Designing a minibinder against a Poribacteria low-complexity protein

The starting design is a 68-residue binder with three helices. Its target is a low-complexity protein from a Poribacteria bacterium, possibly just one domain of it.

Target: MFLKLRKVKKINGYVVRPDANLKRAELTNTQLQGLNLSGANLFAAKLSSSDLSNVNLSNADLSNAKLDSAQLNYVILKNAKLEGANLSGAQLNYAVLTGARISRVVLRNASLRNADLKNADLRGTDLENANLSQANLSDCDLRGSDLQRANLSGANLSGAKLDGANLDKIQSSETTVLPDSFLLL

Starting binder: SEARELFKRQVKIAGVEMSDEQFDEFAAEFEVQFERAKAASDGTGKLTEAQSNAEAQLFVHEIEEAYD

Structure prediction before any mutation:
């Protein structure tokens, strides 16, 4: 049994496939939902306001990418590199970010409801006003991050590292799980 | 089933075309894989919505890569 052969998909003149070279690609306000971009090079790509919902970006390089206000609900970013990326105001609800490198990323005002960030590196990340309700943050590294005014209601932070994190005015709930080191203070 | 509906949704989102017979065969294969993933989850026997969606998405992309 054989699937019909597909033509190479192009969007804005770019070939979009696994391992694609999309370095500095001009993809603002673009419909990209459902694509397989695993392993793609998206270094410094312009993706502001684009629809990346349900895209596989496992192992992709998104370092320095502009993703502000992007739709990333249900995106897979397992082990992706996001250092220096701008995700301010992005929607990442139900995203899988396990093991992702998210250090020094801008996630101000982003929504990460029900996202899975287990083992993610979030050191120095700006999460001010982010919605992390019901997110899995277990065993992640949040040292030096800014969580001011973040919503952590129902979030799981067991095993998370919080040294130097700004937790001023966070929202939490009875179901929020805090790391043991925090509770011993 | 939950597995079949997740597979159907992801086939549609990815824009993969297949016959009804192909769909039934792949959906059955995915259900086996989905139940294995649930059993291998950290002892709970359950996947979150994010994990469940990711399983279906990755399966559809494997089909795409195998039959390009």
């Amino acid at each position: 049994m054989f699937l019909k052969l597909r033509k190479v998909k192009k969007i804005n003149g770019y070939v979009v496939r696994p391992d694609a070279n999309l370095k500095r690609a001009e993809l603002t306000n673009t419909q990209l939902q459902g694509l397989n971009l695993s392993g793609a090079n998206l270094f410094a790509a312009k993706l502001s306001s684009s629809d990346l919902s349900n895209v596989n970006l496992s192992n992709a390089d998104l370092s320095n990418a502009k993703l502000d206000s992007a739709q990333l609900n249900y995106v897979i970013l397992k082990n992706a590199k996001l250092e220096g990326a701008n995700l301010s105001g992005a929607q990442l609800n139900y995203a899988v970010l396990t093991g992702a490198r998210i250090s020094r990323v801008v996630l101000r005002n982003a929504s990460l409801r029900n996202a899975d960030l287990k083992n993610a590196d979030l050191r120095g990340t700006d999460l001010e006003n982010a919605n992390l309700s019901q997110a899995n943050l277990s065993d992640c590294d949040l040292r030096g991050s800014d969580l001011q005014r973040a919503n952590l209601s129902g979030a799981n932070l067991s095993g998370a590292k919080l040294d130097g994190a700004n937790l001023d005015k966070i929202q939490s709930s009875e179901t929020t799980v805090l790391p043991d080191s925090f509770l011993l203070l | 089933s939950e597995a079949r509906e997740l597979f159907k949704r992801q086939v549609k989102i990815a824009g993969v075309e297949m016959s009804d017979e192909q769909f039934d065969e792949f959906a059955a294969e995915f259900e086996v894989q989905f139940e294995r993933a649930k059993a291998a989850s950290d002892g709970t026997g359950k996947l979150t919505e994010a994990q469940s969606n990711a399983e279906a998405q990755l399966f559809v992309h494997e089909i795409e890569e195998a039959y390009d």

All structures here are predicted, and every binding outcome is calculated from them rather than measured.

Helix 3 makes most of the contacts, lying across loops that carry the target's N36, N54, Y74, I76 and Y94. Helix 1 also reaches target N54, while helix 2 and the end of helix 3 meet the target's N-terminal segment. Each trial makes substitutions in the baseline, the best binder so far.

In trial 1, what do R9→Q, E25→D and H61→N do, one in each helix?

Result: Predicted affinity is lower, and the baseline stands. Binder R9 has no stable contact, E25 rests on target M1, and H61 hydrogen-bonds to the backbone of target G34 while touching N36. The variant cannot be placed reliably, and no single substitution can be blamed.

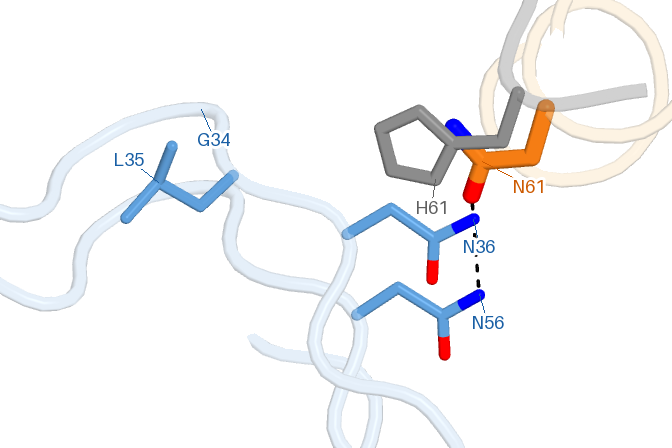
H61→N near target G34, N36 and N56, with the old side chain gray, the new one orange and target residues blue. The close-ups each come from a single predicted structure, whose polar contacts are dashed; the text goes by what most predictions agree on, which may be fewer bonds.

What happens in trial 2, with A54→L in helix 3?

Result: Binding is predicted to be severely impaired, so alanine stays. Its methyl group sits against target I76. Leucine is also hydrophobic, but gives no dependable binding position, probably because it is too bulky here.

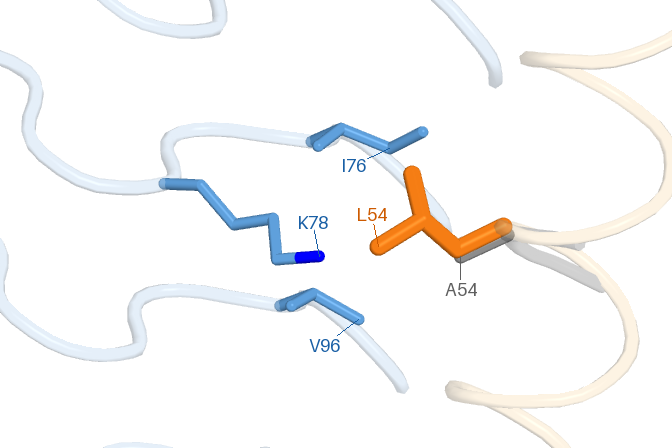
A54→L overlaid on the earlier pose, near target I76, K78 and V96.

How does Q57→K, a turn further along, fare in trial 3?

Result: Predicted affinity is far lower, and lysine is rejected. Binder Q57 lies against target N54 and I76 and hydrogen-bonds to the backbone of N54, N56 and Y74. With lysine the docking becomes uncertain, perhaps because a charge is costly in such an enclosed spot.

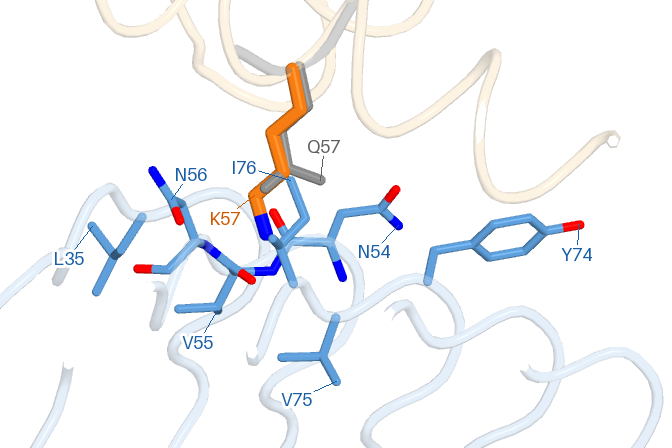
Q57→K overlaid on the earlier pose, near target N54, N56, Y74 and I76.

What comes of E65→D, late in helix 3, in trial 4?

Result: It is predicted to improve binding and joins the baseline. Binder E65 hydrogen-bonds to target N36, whereas the shorter aspartate only grazes P18 and N36. These contacts do not explain the gain.

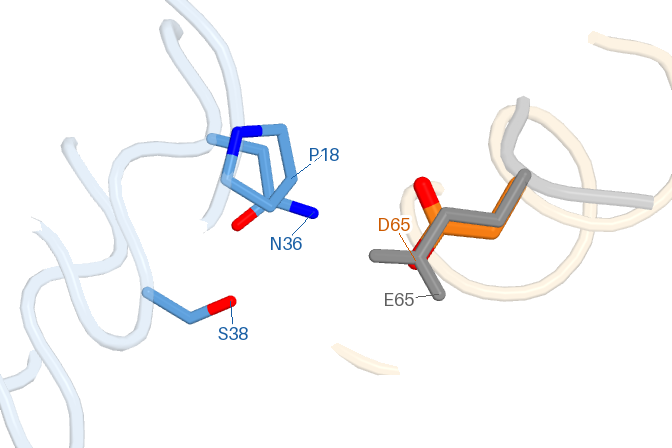
E65→D near target P18, N36 and S38.

What does Q57→I do in trial 5?

Result: Predicted affinity is about the same, so glutamine remains. Isoleucine keeps the packing on target N54 and I76 but cannot make glutamine's hydrogen bonds, and binder Q10 and N53 lose theirs to target N54. Hydrophobic contact may make up the difference.

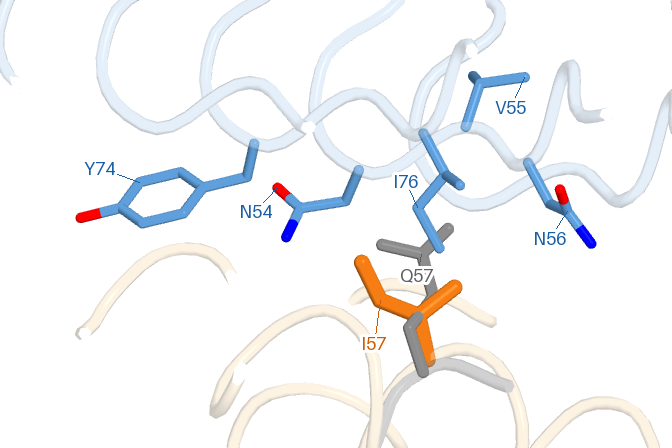
Q57→I near target N54, N56, Y74 and I76.

In trial 6, how do A14→L, Q22→R and A54→L work together?

Result: The set is predicted to impair binding greatly and is discarded. In the baseline, binder A14's backbone hydrogen-bonds to target R6, Q22 lies on target M1, F2 and L3 and bonds to F2's backbone, and A54 meets target I76. No credible complex emerges. Given trial 2, A54→L could be enough to explain this.

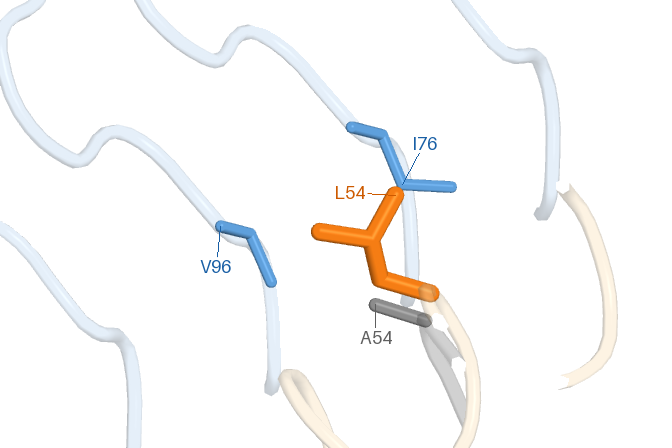
A54→L near target I76 and V96.

What about E25→K in helix 2, with N53→S and Q57→I in helix 3, in trial 7?

Result: Predicted affinity is higher, and all three carry forward. Neither residue at binder position 25 holds a lasting contact. S53 stays against target Y74 but lacks asparagine's hydrogen bond to target N54, while I57 packs against target N54 and I76. Since Q57→I alone was neutral, the gain probably needs at least one of its companions.

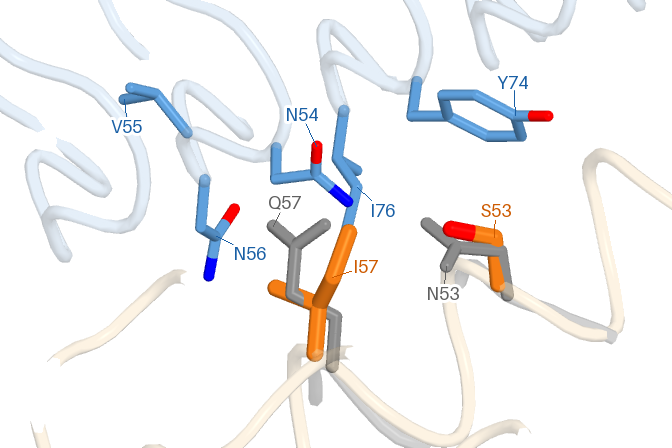
Q57→I and N53→S near target N54, Y74 and I76.

What is the effect of K46→T, in a binder loop, in trial 8?

Result: Predicted binding is essentially unchanged, and lysine is kept. Neither side chain engages the target consistently. Binder M18 and Y67 pick up contact with target L3, without evident benefit.

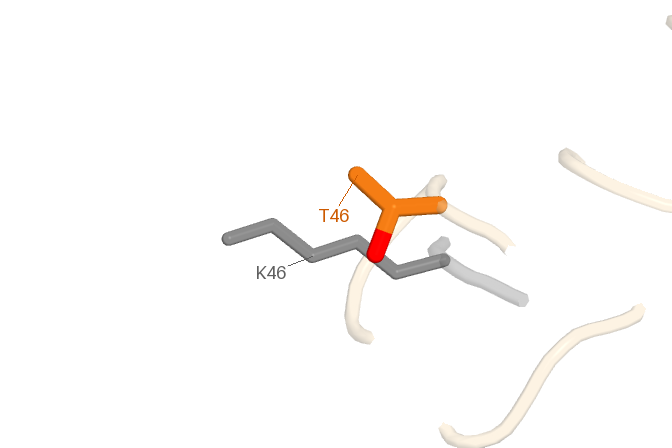
K46→T, with no target residue close enough to be drawn.

How does the binder take A14→I, S53→L and D68→H in trial 9?

Result: Predicted affinity falls sharply, so none is adopted. Binder A14 skims target K9 and G34, S53 rests on target Y74, and D68 forms a salt bridge with target R6. The variant's placement is unresolved. Crowding or removal of the acidic group could be responsible.

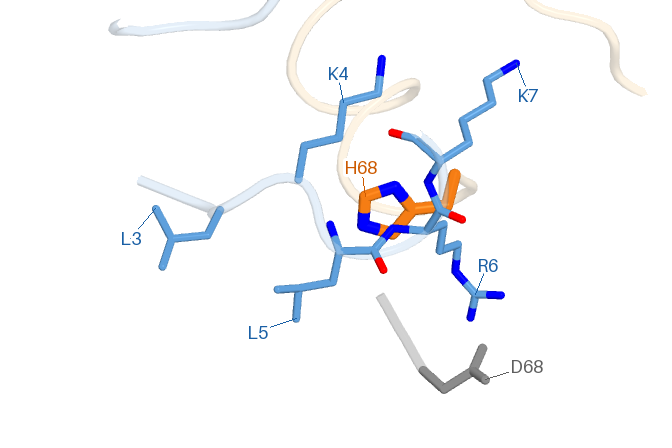
D68→H overlaid on the earlier pose, near target L5, R6 and K7.

What follows from E49→V, A50→H and H61→E, all in helix 3, in trial 10?

Result: They are predicted to impair binding heavily and are dropped. Binder E49 hydrogen-bonds to target Y74 and lies against Y74 and Y94, A50 touches Y94, and H61 contacts target G34 and N36. The variant has no trustworthy pose. Valine cannot form glutamate's bond and histidine may crowd Y94, but their effects are not separated.

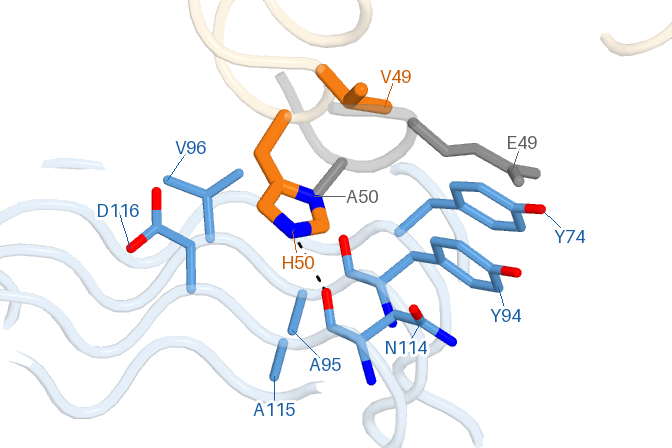
A50→H and E49→V near target Y74, Y94 and V96.

In trial 11, where do I13→K, I57→V and Y67→N lead?

Result: Predicted affinity is much lower, and the baseline holds. Binder I13 sits on target Q33 and N54, I57 on target N54 and I76, and Y67 brushes target R6. The new complex cannot be modelled with confidence. Weakening the nonpolar packing around target N54 is one possible cause.

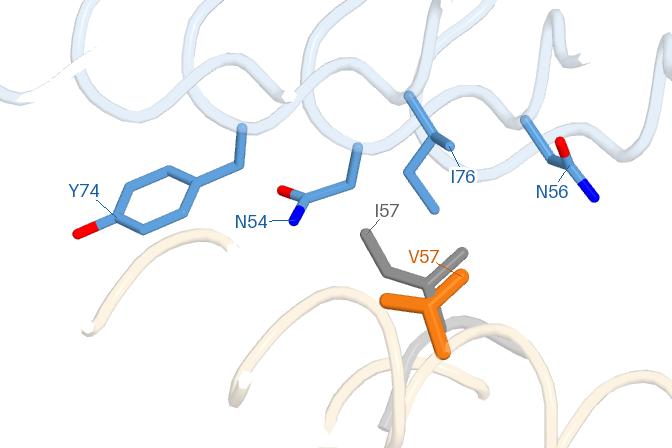
I57→V near target N54, Y74 and I76.

What happens when D65→E restores the starting residue in trial 12?

Result: Predicted affinity hardly moves, and aspartate stays. Binder D65 lightly touches target L3 and N36, E65 grazes only N36, and binder Y67 gains contact with target L3. Aspartate's earlier advantage may depend on the surrounding sequence.

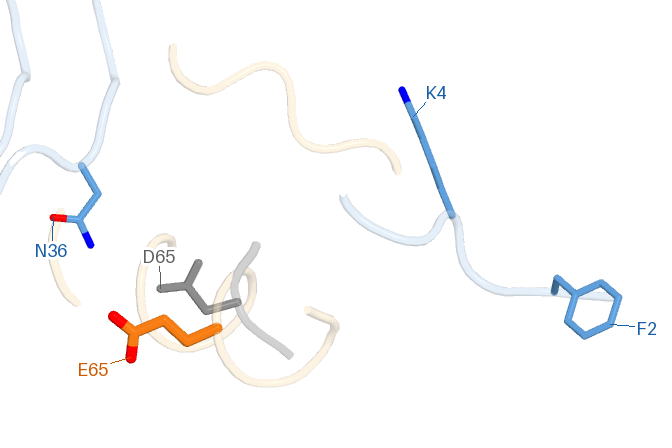
D65→E near target F2, K4 and N36.

What does H61→N do on its own in trial 13?

Result: Binding is predicted to improve, and N61 enters the baseline. It keeps histidine's contact with target N36 and trades the hydrogen bond to target G34's backbone for one to N56. A compact amide may suit these asparagines better than a ring. The loss in trial 1 therefore probably reflects the accompanying substitutions or the older baseline.

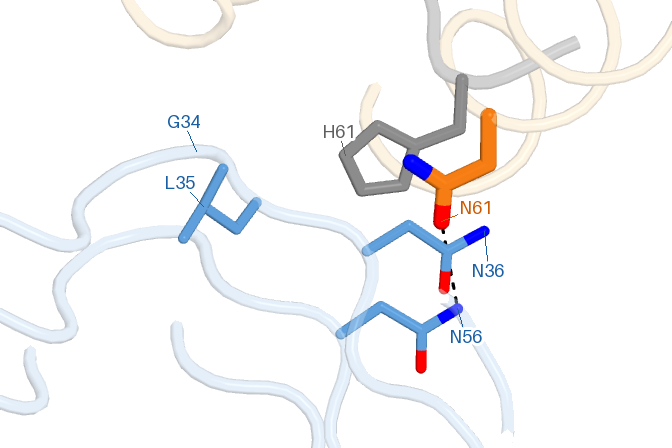
H61→N near target G34, N36 and N56.

How does E64→Y, near the end of helix 3, perform in trial 14?

Result: Predicted affinity is lower, so glutamate is retained. Binder E64 only skims target N36, and tyrosine just reaches target L5 and R6. The ring finds little to pack against, and losing a negative charge near the target's basic N-terminal segment may matter.

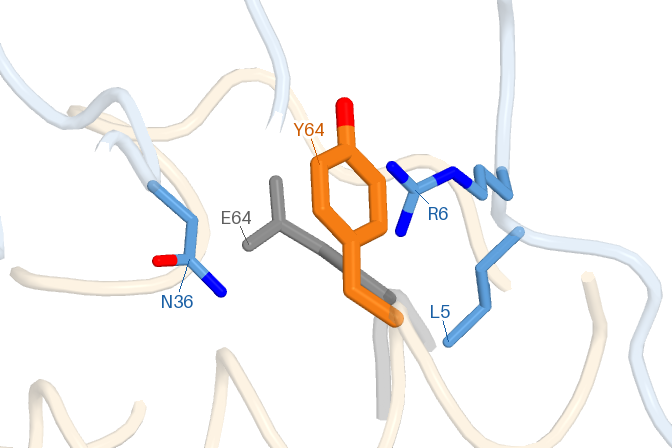
E64→Y near target L5, R6 and N36.

What do I57→W, N61→H and Y67→F bring in trial 15?

Result: Binding is predicted to suffer badly, and the set is rejected. The substitutions replace binder I57 against target N54 and I76, N61 with its bond to target N56, and Y67 against target L3 and L5. No reliable arrangement is found. Tryptophan may be too large, and N61→H undoes a predicted gain, though neither is isolated here.

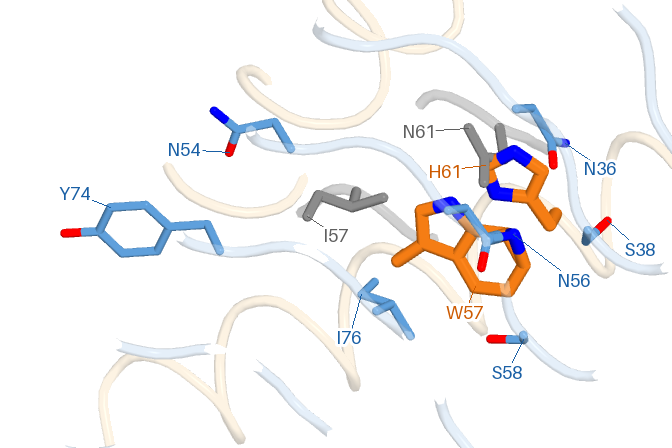
I57→W and N61→H near target N36, N54, N56 and I76.

In trial 16, what is the outcome of A50→R, D65→N and D68→N?

Result: Predicted affinity is far lower, leaving the baseline in place. Binder A50 touches only target Y94. Arginine also reaches target V96, A115 and D116, bonds to N114's backbone and forms a salt bridge with D116. Binder positions 65 and 68 keep only faint contacts. Elsewhere, binder E17 pairs with target K4, but A54 loses target I76. Displaced central packing or the removal of two acids may outweigh the added contacts.

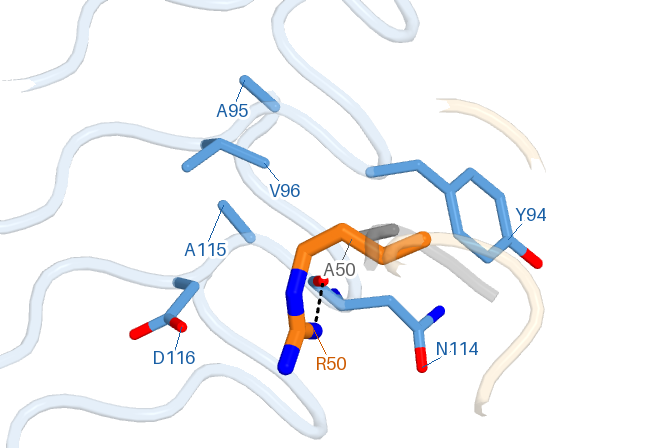
A50→R near target Y94, V96, N114 and D116.

What does Y67→R, at the tip of helix 3, do in trial 17?

Result: Predicted affinity stays about level, and tyrosine remains. Its ring lies on target L3 and L5, whereas arginine only brushes target K4, so this packing appears dispensable.

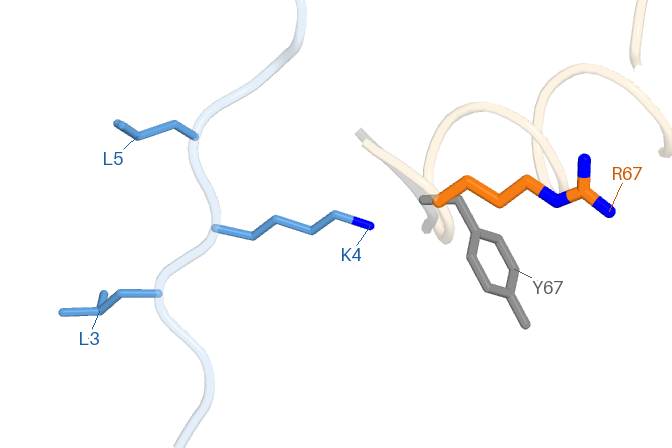
Y67→R near target L3, K4 and L5.

The best design is the one from trial 13, carrying E25→K, N53→S, Q57→I, H61→N and E65→D. Its modelled interface is confident, and its predicted affinity is far higher than at the start.

Final binder: SEARELFKRQVKIAGVEMSDEQFDKFAAEFEVQFERAKAASDGTGKLTEAQSSAEAILFVNEIEDAYD

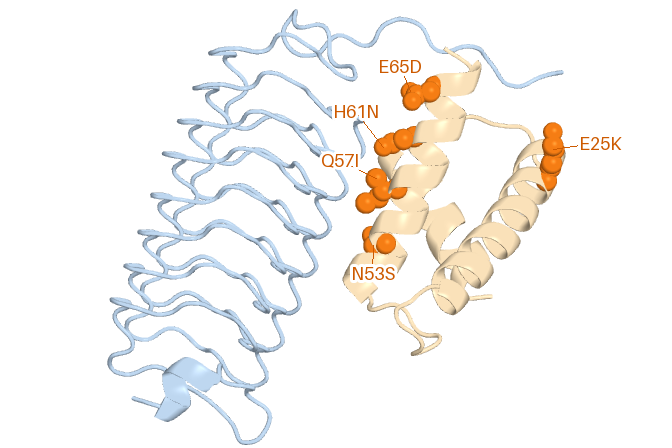
The final complex, with the target pale blue, the binder pale orange and side chains that differ from the start as orange spheres.

The predictions favor a binder whose helix 3 fits closely over target N54, Y74, I76 and Y94. Against I76, they favor small alanine at binder position 54, flanked by L58 and an uncharged, medium-sized residue at 57, either isoleucine or glutamine. At 61 they prefer asparagine, which bonds to target N56. The best design also keeps E49, A50 and S53 on the target's tyrosines and Q10 and I13 on target N54, though none is tested alone.

Binder positions 46 and 67 tolerate the single substitutions tried, and 65 accepts either acid. The predictions argue against leucine at 54, lysine at 57 and tyrosine at 64. Less directly, they discourage bulk at 50 and stripping acids from the binder's C-terminal end.